# Editing a minibinder against a Betaproteobacteria sulfurtransferase

The target is a sulfurtransferase from Betaproteobacteria.

Target sequence: MVEQMDGATVAEARANELAKAVFLDVREPWEFDLARIENSVNIPMSTLVSRVEEVRALQQAADSTSIAPIVVICHHGVRSLQCANFLSKHGLDRLINLSGGIAAWSARVDPTVPQY

Starting binder: SEERKEELIEKLLELIGLYLKGRASEELIEEMKEEGREELENETIEEIEQANRELYLDYMGLKRQ

The predicted pose of the binder on its target:
């Protein structure tokens, strides 16, 4: 099951519920080079379908009794939602789509992230 | 209108299929399209229009590679 969260909710939750969250950016590398949320990991949608186990590994911690949430990111939230649903169908859990994508994040949460 | 939104959704899903062609199995592509159809009904027409424009540009970039 994929949860939708806007940027303000995600930013607030980083102090608690999402403190261990992995930010997974599914945009193409050229987009990731132009602008990114700090500390995010880039696995482009074009290759993600063959790299599900890499994403699963991102949620695993050495000593954790729970898995880390993944916040999936694209430019406006549509590609990332598709990716998150795909991952969920293939057995991953604790998936969150960043509603409005990095564009909304840049506009409403962190203006140091460039618009393009 | 609902007809326009549905048309844009179908166009976006077709574009996703083109974007993934040759990179994922046809079964996987169809699964993503089925899941996407339900979720896109919750988005606005403006968001779906923007997504169509952006994915088209991504697809054109992939063709150059």
């Amino acid at each position: 099951m994929v949860e939708q969260m806007d940027g303000a909710t995600v930013a607030e939750a980083r102090a608690n519920e999402l403190a261990k969250a992995v930010f997974l950016d599914v945009r193409e590398p050229w987009e990731f080079d132009l602008a990114r949320i700090e500390n995010s990991v880039n696995i482009p949608m074009s290759t993600l379908v063959s790299r599900v186990e890499e994403v699963r590994a991102l949620q695993q911690a050495a000593d954790s009794t729970s898995i880390a949430p993944i916040v999936v990111i694209c430019h406006h939230g549509v590609r990332s939602l598709q990716c998150a649903n795909f991952l969920s169908k293939h057995g991953l859990d604790r998936l969150i789509n960043l509603s409005g994508g990095i564009a909304a994040w840049s506009a409403r949460v962190d203006p140091t992230v460039p618009q393009y | 209108s609902e007809e326009r939104k549905e048309e844009l959704i179908e166009k976006l899903l077709e574009l996703i299929g083109l974007y993934l062609k040759g990179r994922a199995s046809e079964e996987l592509i169809e699964e993503m399209k089925e899941e996407g159809r339900e979720e896109l009904e919750n988005e606005t027409i403006e968001e779906i229009e923007q997504a169509n424009r952006e994915l088209y540009l991504d697809y054109m970039g992939l063709k150059r590679q």

Every structure and binding outcome here comes from computational prediction, not measurement.

## I16R

The first variant replaces Ile16, in the binder's first helix, with arginine. The starting design, which serves as the parent, has no reliable placement on the target, so the isoleucine's contacts are unknown. With this edit, the complex is predicted to form less readily. The variant cannot be placed reliably either, so contacts offer no explanation. Ile16 stays.

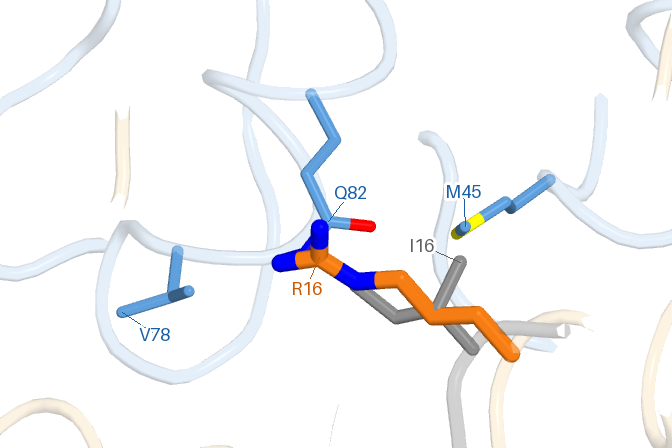
I16R near target Met45, Val78 and Gln82, with the old side chain gray, the new one orange and target residues blue. Here and below, any dashes link polar atoms that lie close in one sampled model; the description keeps to bonds found in a majority of the models.

## L62S

Binder Leu62, in helix 3, has no assignable contacts and becomes a small, polar serine. The model estimates that this diminishes binding. The pose remains too uncertain to suggest why, and the leucine is kept.

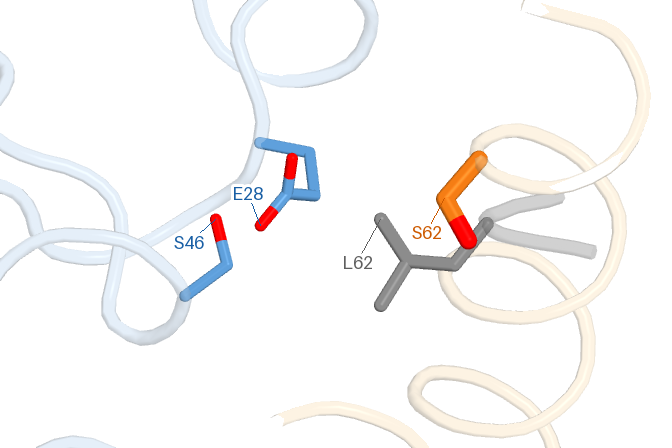
L62S with target Glu28 and Ser46.

## Q50R

Also in helix 3, binder Gln50, whose partners are likewise unknown, becomes arginine. With Q50R introduced, predicted affinity falls. There is again no trustworthy pose to interpret, and the edit is dropped.

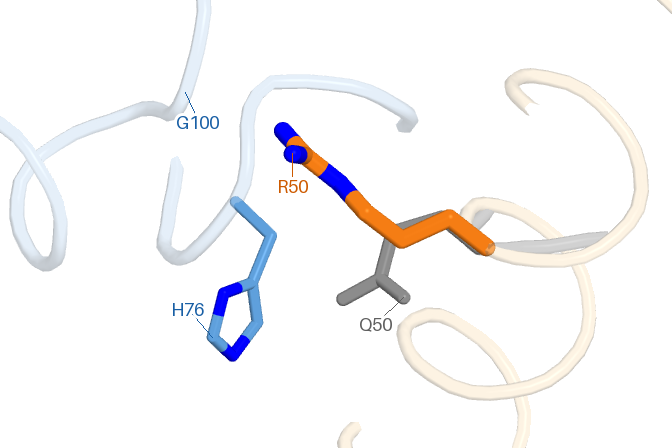
Q50R with target His76 and Gly100, the old binder laid onto the new pose.

## L12N

This edit swaps binder Leu12, in helix 1 and without defined contacts, for asparagine. Computationally, the variant binds more favorably than the parent.

The binder now adopts a well-defined pose, with Asn12 hydrogen bonding to target Gln82. An amide can pair with glutamine as leucine cannot, which may help settle the orientation. This variant becomes the parent.

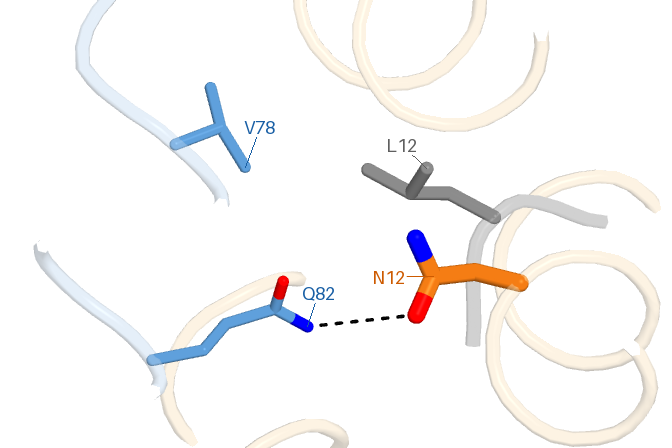
L12N with target Val78 and Gln82.

## M32V

Binder Met32, in helix 2, lies against target Met45, Val49, Gln82, Cys83 and Phe86. If it becomes valine, affinity is expected to decrease sharply.

The defined pose is lost. Short, branched valine probably cannot reach across this largely hydrophobic patch as flexible methionine does, and it is also less suited to a helix. Met32 stays.

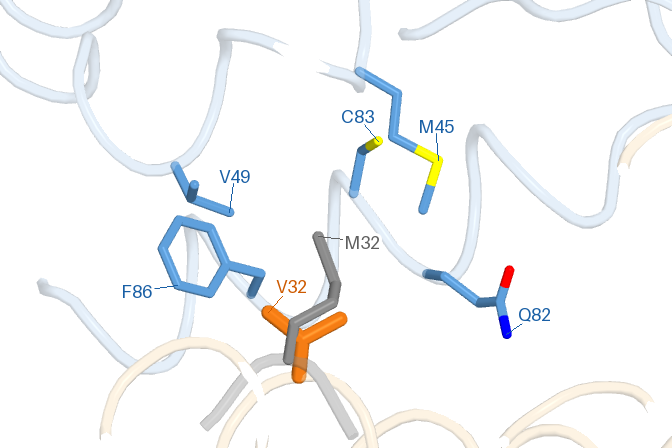
M32V among target Met45, Val49, Gln82, Cys83 and Phe86.

## R23K

Binder Arg23, in the loop after helix 1, rests against target Ser46 and is changed to lysine. The predicted affinity roughly equals the parent's. Lysine makes the same contact, suggesting that either long, positive side chain will do. The parent keeps arginine.

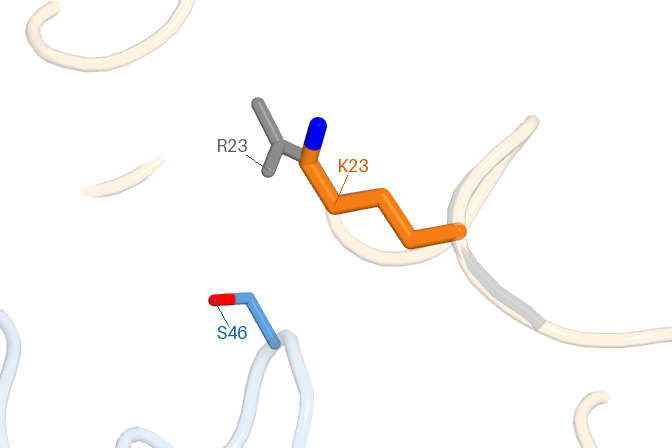
R23K beside target Ser46.

## L20K

In helix 1, binder Leu20 contacts target Ser46 and Val49. If it is changed to lysine, the complex is predicted to form far less readily.

The variant has no dependable pose. A likely reason is that a charged group, which is costly to strip of water, replaces a good nonpolar partner for Val49. Leucine is retained.

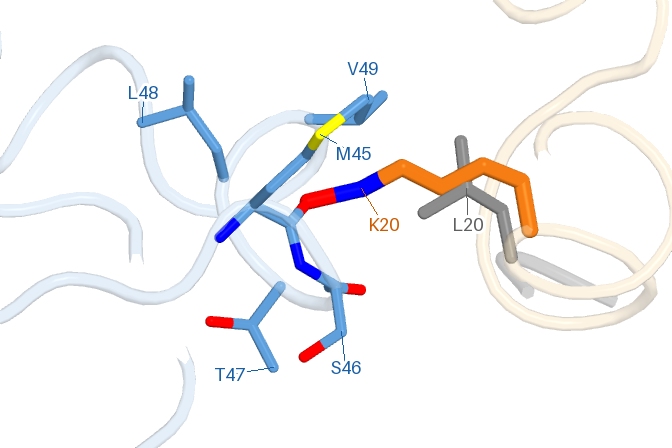
L20K with the target stretch from Met45 to Val49.

## Y19R, E31F, E39G and A51S

Four binder residues change together. Tyr19, in helix 1, lies against target Glu28, Met45 and Ser46, hydrogen bonding to Glu28 and the Ser46 backbone. In helix 2, binder Glu31 touches target Phe86 and hydrogen bonds to His90, while binder Glu39 touches target Leu81 and hydrogen bonds to Asn85. Binder Ala51, in helix 3, meets target Val78.

The model estimates that the set greatly diminishes binding, and no reliable pose remains. Losing the tyrosine's interactions could matter, but no single edit can be blamed. None is carried forward.

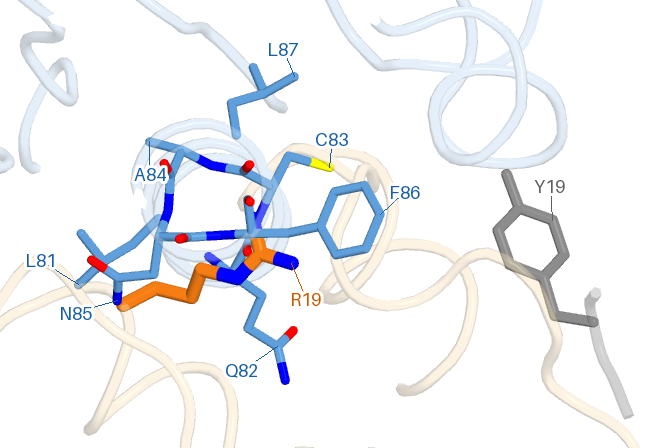
The variant carrying Y19R laid onto the earlier design's pose, with target Leu81 through Leu87.

## L57R

Binder Leu57, in helix 3, has no consistent contact with the target. With arginine introduced here, predicted affinity rises.

Arg57 lies against target Trp30 and forms a salt bridge with target Glu31. These gains apparently outweigh its closeness to the like charge of target Arg79. L57R joins the parent.

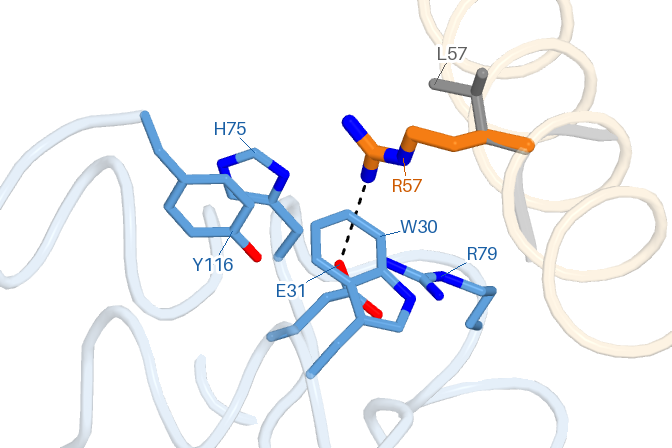
L57R with target Trp30, Glu31, His75, Arg79 and Tyr116.

## E35A

Binder Glu35, in helix 2, leans on target Lys89 and is trimmed to alanine. Computationally, this variant binds far more favorably than the parent.

Ala35 fits against target Asn85, Phe86 and Lys89, and its backbone hydrogen bonds to Asn85. Elsewhere, binder Ile16 now meets target Met45, and hydrogen bonds appear from the binder's Arg23 backbone to target Ser50 and from binder Glu38 to target Asn85. A small, helix-friendly side chain probably lets the surfaces sit closer. E35A is carried forward.

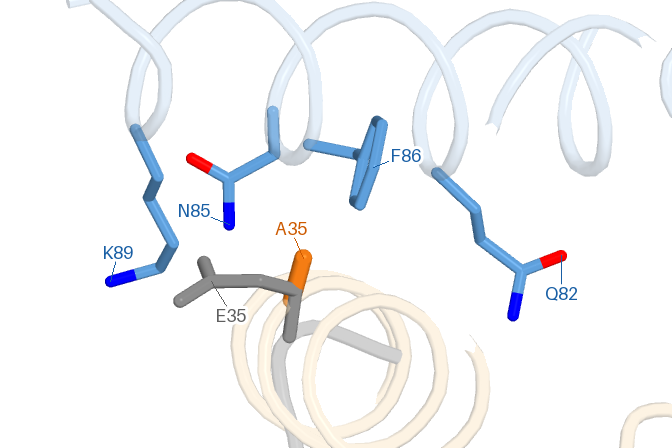
E35A with target Gln82, Asn85, Phe86 and Lys89.

## R57Q

Binder Arg57 touches target Trp30 and pairs with target Glu31, close to target Arg79. If it becomes glutamine, affinity is expected to decrease greatly.

Gln57 still touches Trp30, but the salt bridge is gone. Binder Leu55 also loses target Met45, although binder Ala24 gains target Val49. Glutamine may fall short because it offers neither a charge nor a broad face for the tryptophan. The parent is unchanged.

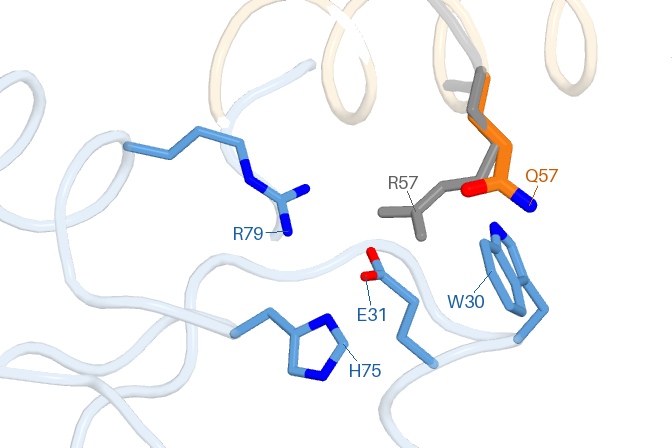
R57Q with target Trp30, Glu31, His75 and Arg79.

## G61E

Binder Gly61, in helix 3, makes no lasting target contact and is replaced by glutamate. The modelled affinity about matches the parent's.

Glu61 only grazes target Trp30, and binder Leu28 picks up target Val49. Position 61 seems too peripheral to matter much in this parent, which keeps glycine.

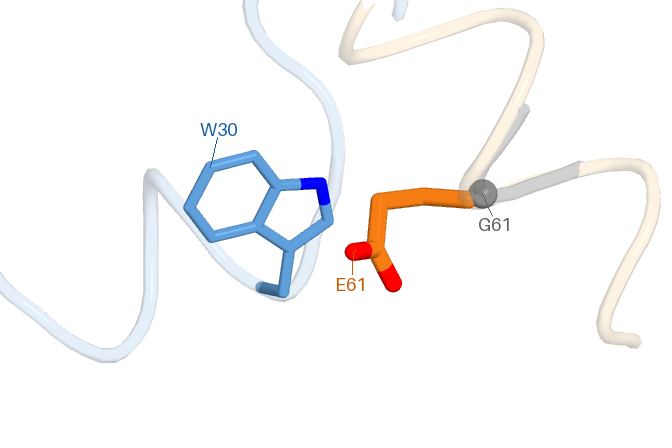
G61E near target Trp30.

## L20R

Binder Leu20 still sits against target Ser46 and Val49. If it is changed to arginine, the complex is predicted to form much less readily.

Arg20 finds no stable partner. Binder Tyr19 loses target Met45 and its bond to the Ser46 backbone, and binder Met32 loses target Gln82, though binder Leu28 gains target Val49. Together with L20K, this suggests that a long, positive side chain fits poorly here and unsettles its neighbors. Leu20 stays.

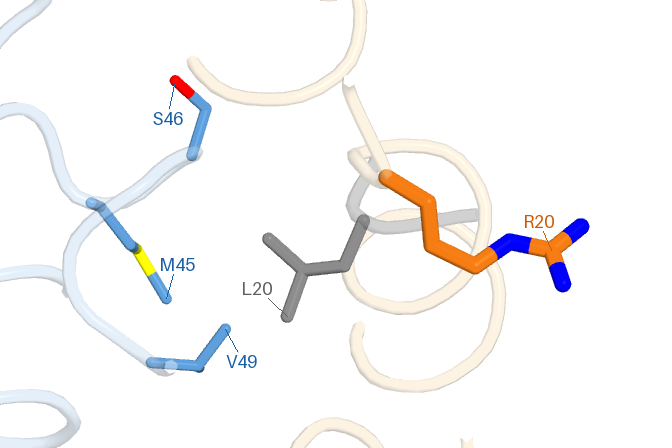
L20R with target Met45, Ser46 and Val49.

## A35S

Serine adds a hydroxyl to binder Ala35, which nestles against target Asn85, Phe86 and Lys89. The model estimates that this strongly diminishes binding.

Ser35 keeps the backbone hydrogen bond to Asn85 but packs only against Phe86 and Lys89. Binder Glu38 loses its hydrogen bond to target Asn85 and its salt bridge to Lys89, and binder Arg23 loses its bond to target Ser50. Since glutamate also trails alanine, the site appears to prefer something both small and nonpolar. Alanine is kept.

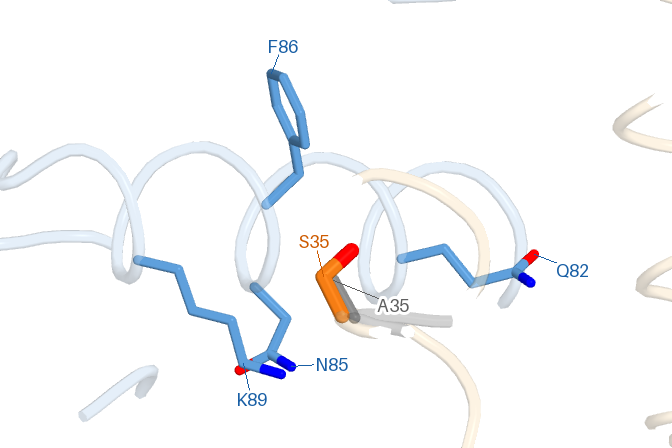
A35S with target Gln82, Asn85, Phe86 and Lys89.

## E54Y

Binder Glu54, in helix 3, hydrogen bonds to target His76 and lies against Arg79 in a salt bridge. With tyrosine introduced, predicted affinity falls steeply.

Tyr54 hydrogen bonds to target His75 and His76 and touches both, along with Arg79, but the salt bridge disappears. Binder Ile16 and Leu55 lose target Met45, while binder Ala24 and Leu28 gain target Val49. The new contacts probably cannot repay the lost charge pair and altered packing. Glu54 remains.

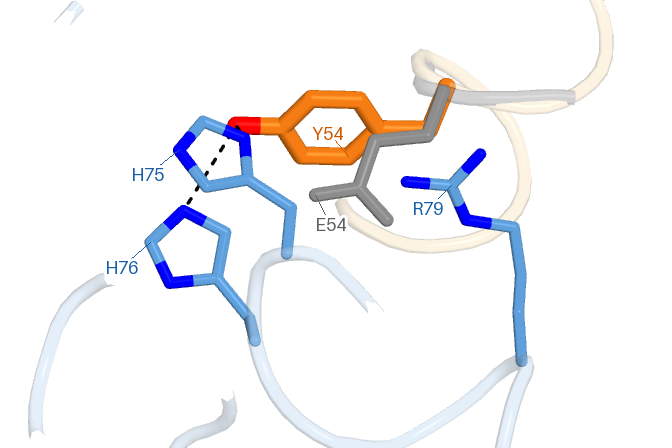
E54Y with target His75, His76 and Arg79.

## L28S, E39W, Q50E and D58W

In helix 2, binder Leu28 skims target Val49, Ser50, Phe86 and His90, and binder Glu39 rests on target Leu81 and Asn85. In helix 3, binder Gln50 touches and hydrogen bonds to target His76. Binder Asp58 contacts target Glu28 and forms a salt bridge with Arg79, near the like charge of target Glu31. Computationally, editing all four gives far less favorable binding than the parent's.

Ser28 touches target Val49 and Trp39 keeps the old partners, but Glu50 disengages. Trp58 lies against target Glu31 and Arg79 with no salt bridge. Binder Tyr19 and Arg23 lose their hydrogen bonds to target Ser46 and Ser50, respectively, and binder Met32 loses target Gln82. The lost polar pairings are plausible causes, but the edits cannot be separated. All are dropped.

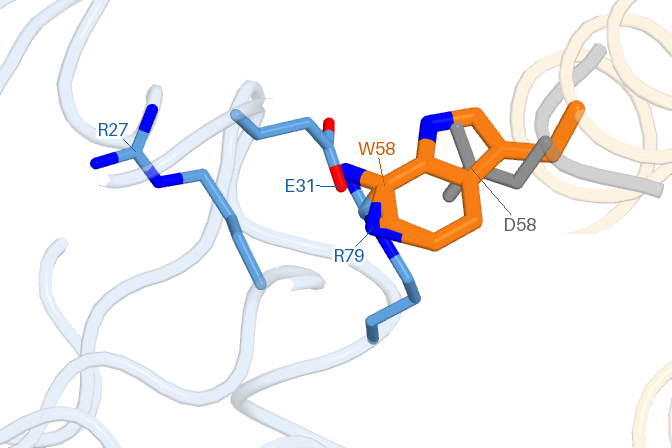
D58W with target Arg27, Glu31 and Arg79, the old binder laid onto the new pose.

## E39V, E43V, R57Y and G61E

Binder Glu39 contacts target Leu81 and Asn85, while binder Glu43, in a loop, only brushes target Gln4, Val78 and Leu81. Binder Arg57 engages target Trp30 and Glu31, and binder Gly61 has no regular partner. With all four edits, affinity is expected to increase.

Val39 lies against target Leu81, Gln82 and Asn85, and Val43 makes no persistent contact. Tyr57 and Glu61 both meet target Trp30, while binder Met32 loses target Met45. Valine may suit the nonpolar Leu81. Tyrosine, like glutamine, gives up the salt bridge and avoids repelling target Arg79, but its ring may be a better partner for Trp30. No edit can take sole credit, and G61E alone made little difference. This variant becomes the parent.

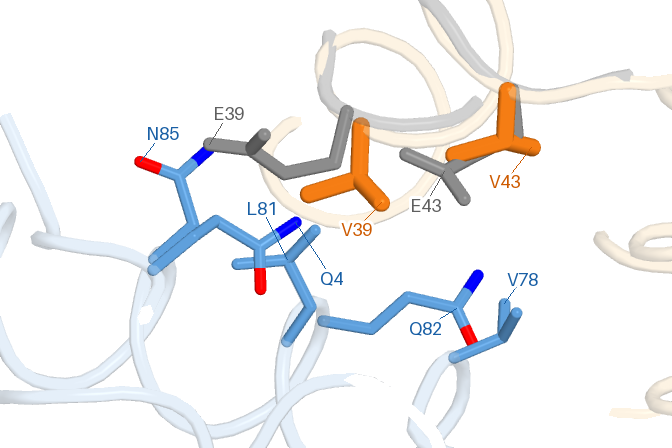
E39V and E43V with target Gln4, Val78, Leu81, Gln82 and Asn85.

## R23Q, E38W, V39F and E54N

Binder Arg23 hydrogen bonds through its backbone to target Ser50, and binder Val39 touches target Leu81, Gln82 and Asn85. Binder Glu38 and Glu54 hydrogen bond to target Asn85 and His76 and form salt bridges with Lys89 and Arg79, respectively. The predicted affinity conferred by the four edits trails the parent's by a wide margin.

The binder can no longer be placed with confidence. Removing the charge pairs while crowding helix 2 with aromatic rings could explain this, though the individual effects are unknown. The parent stands.

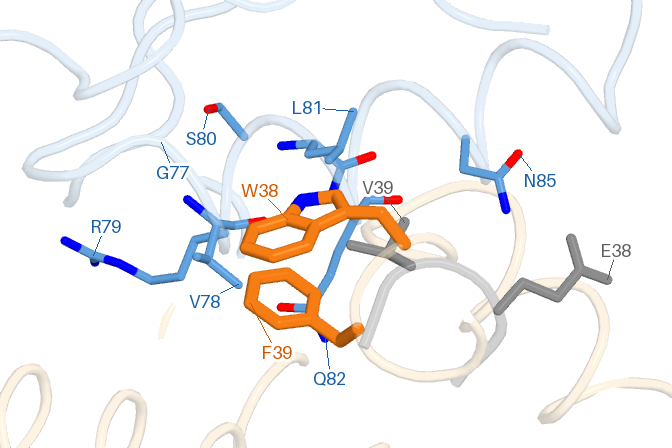
V39F and E38W laid onto the earlier design's pose, with target Gly77 through Gln82 and Asn85.

## What this target wants from a binder

The best design carries L12N, E35A, E39V, E43V, L57Y and G61E relative to the start. It has a confidently modelled interface and is predicted to bind far better.

Final sequence: SEERKEELIEKNLELIGLYLKGRASEELIEEMKEAGREVLENVTIEEIEQANRELYYDYMELKRQ

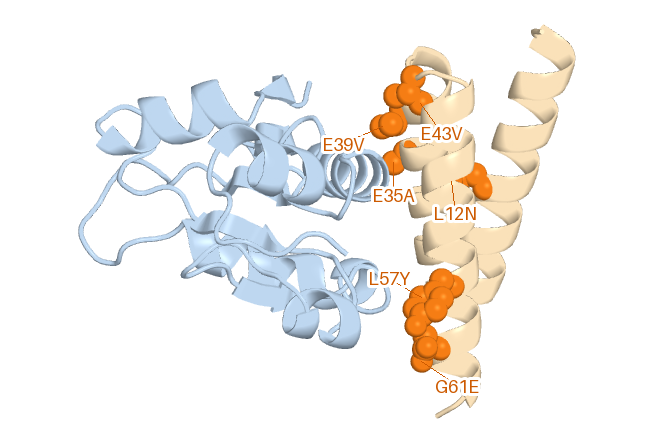
The final complex, with the target pale blue, the binder pale orange and side chains that differ from the start as orange spheres.

The predictions favor a hydrophobic center, with binder Ile16, Tyr19, Leu20, Met32 and Leu55 covering the target's Met45, Val49 and Phe86. Alanine is the best residue tried at binder position 35, facing target Asn85, Phe86 and Lys89.

Around that center, they favor matched polar groups: binder Asn12 for target Gln82, binder Gln50 for target His76, binder Glu38 for target Lys89, and binder Glu54 and Asp58 for target Arg79. Target Trp30 appears to suit a broad, flat group at binder position 57, either arginine or tyrosine, although Tyr57, like Val39, is supported only as part of a combined variant.

The predictions disfavor a positive charge at binder position 20, shortening Met32 to valine, a polar side chain at 35, glutamine in place of Arg57, and trading the Glu54 salt bridge for aromatic bulk.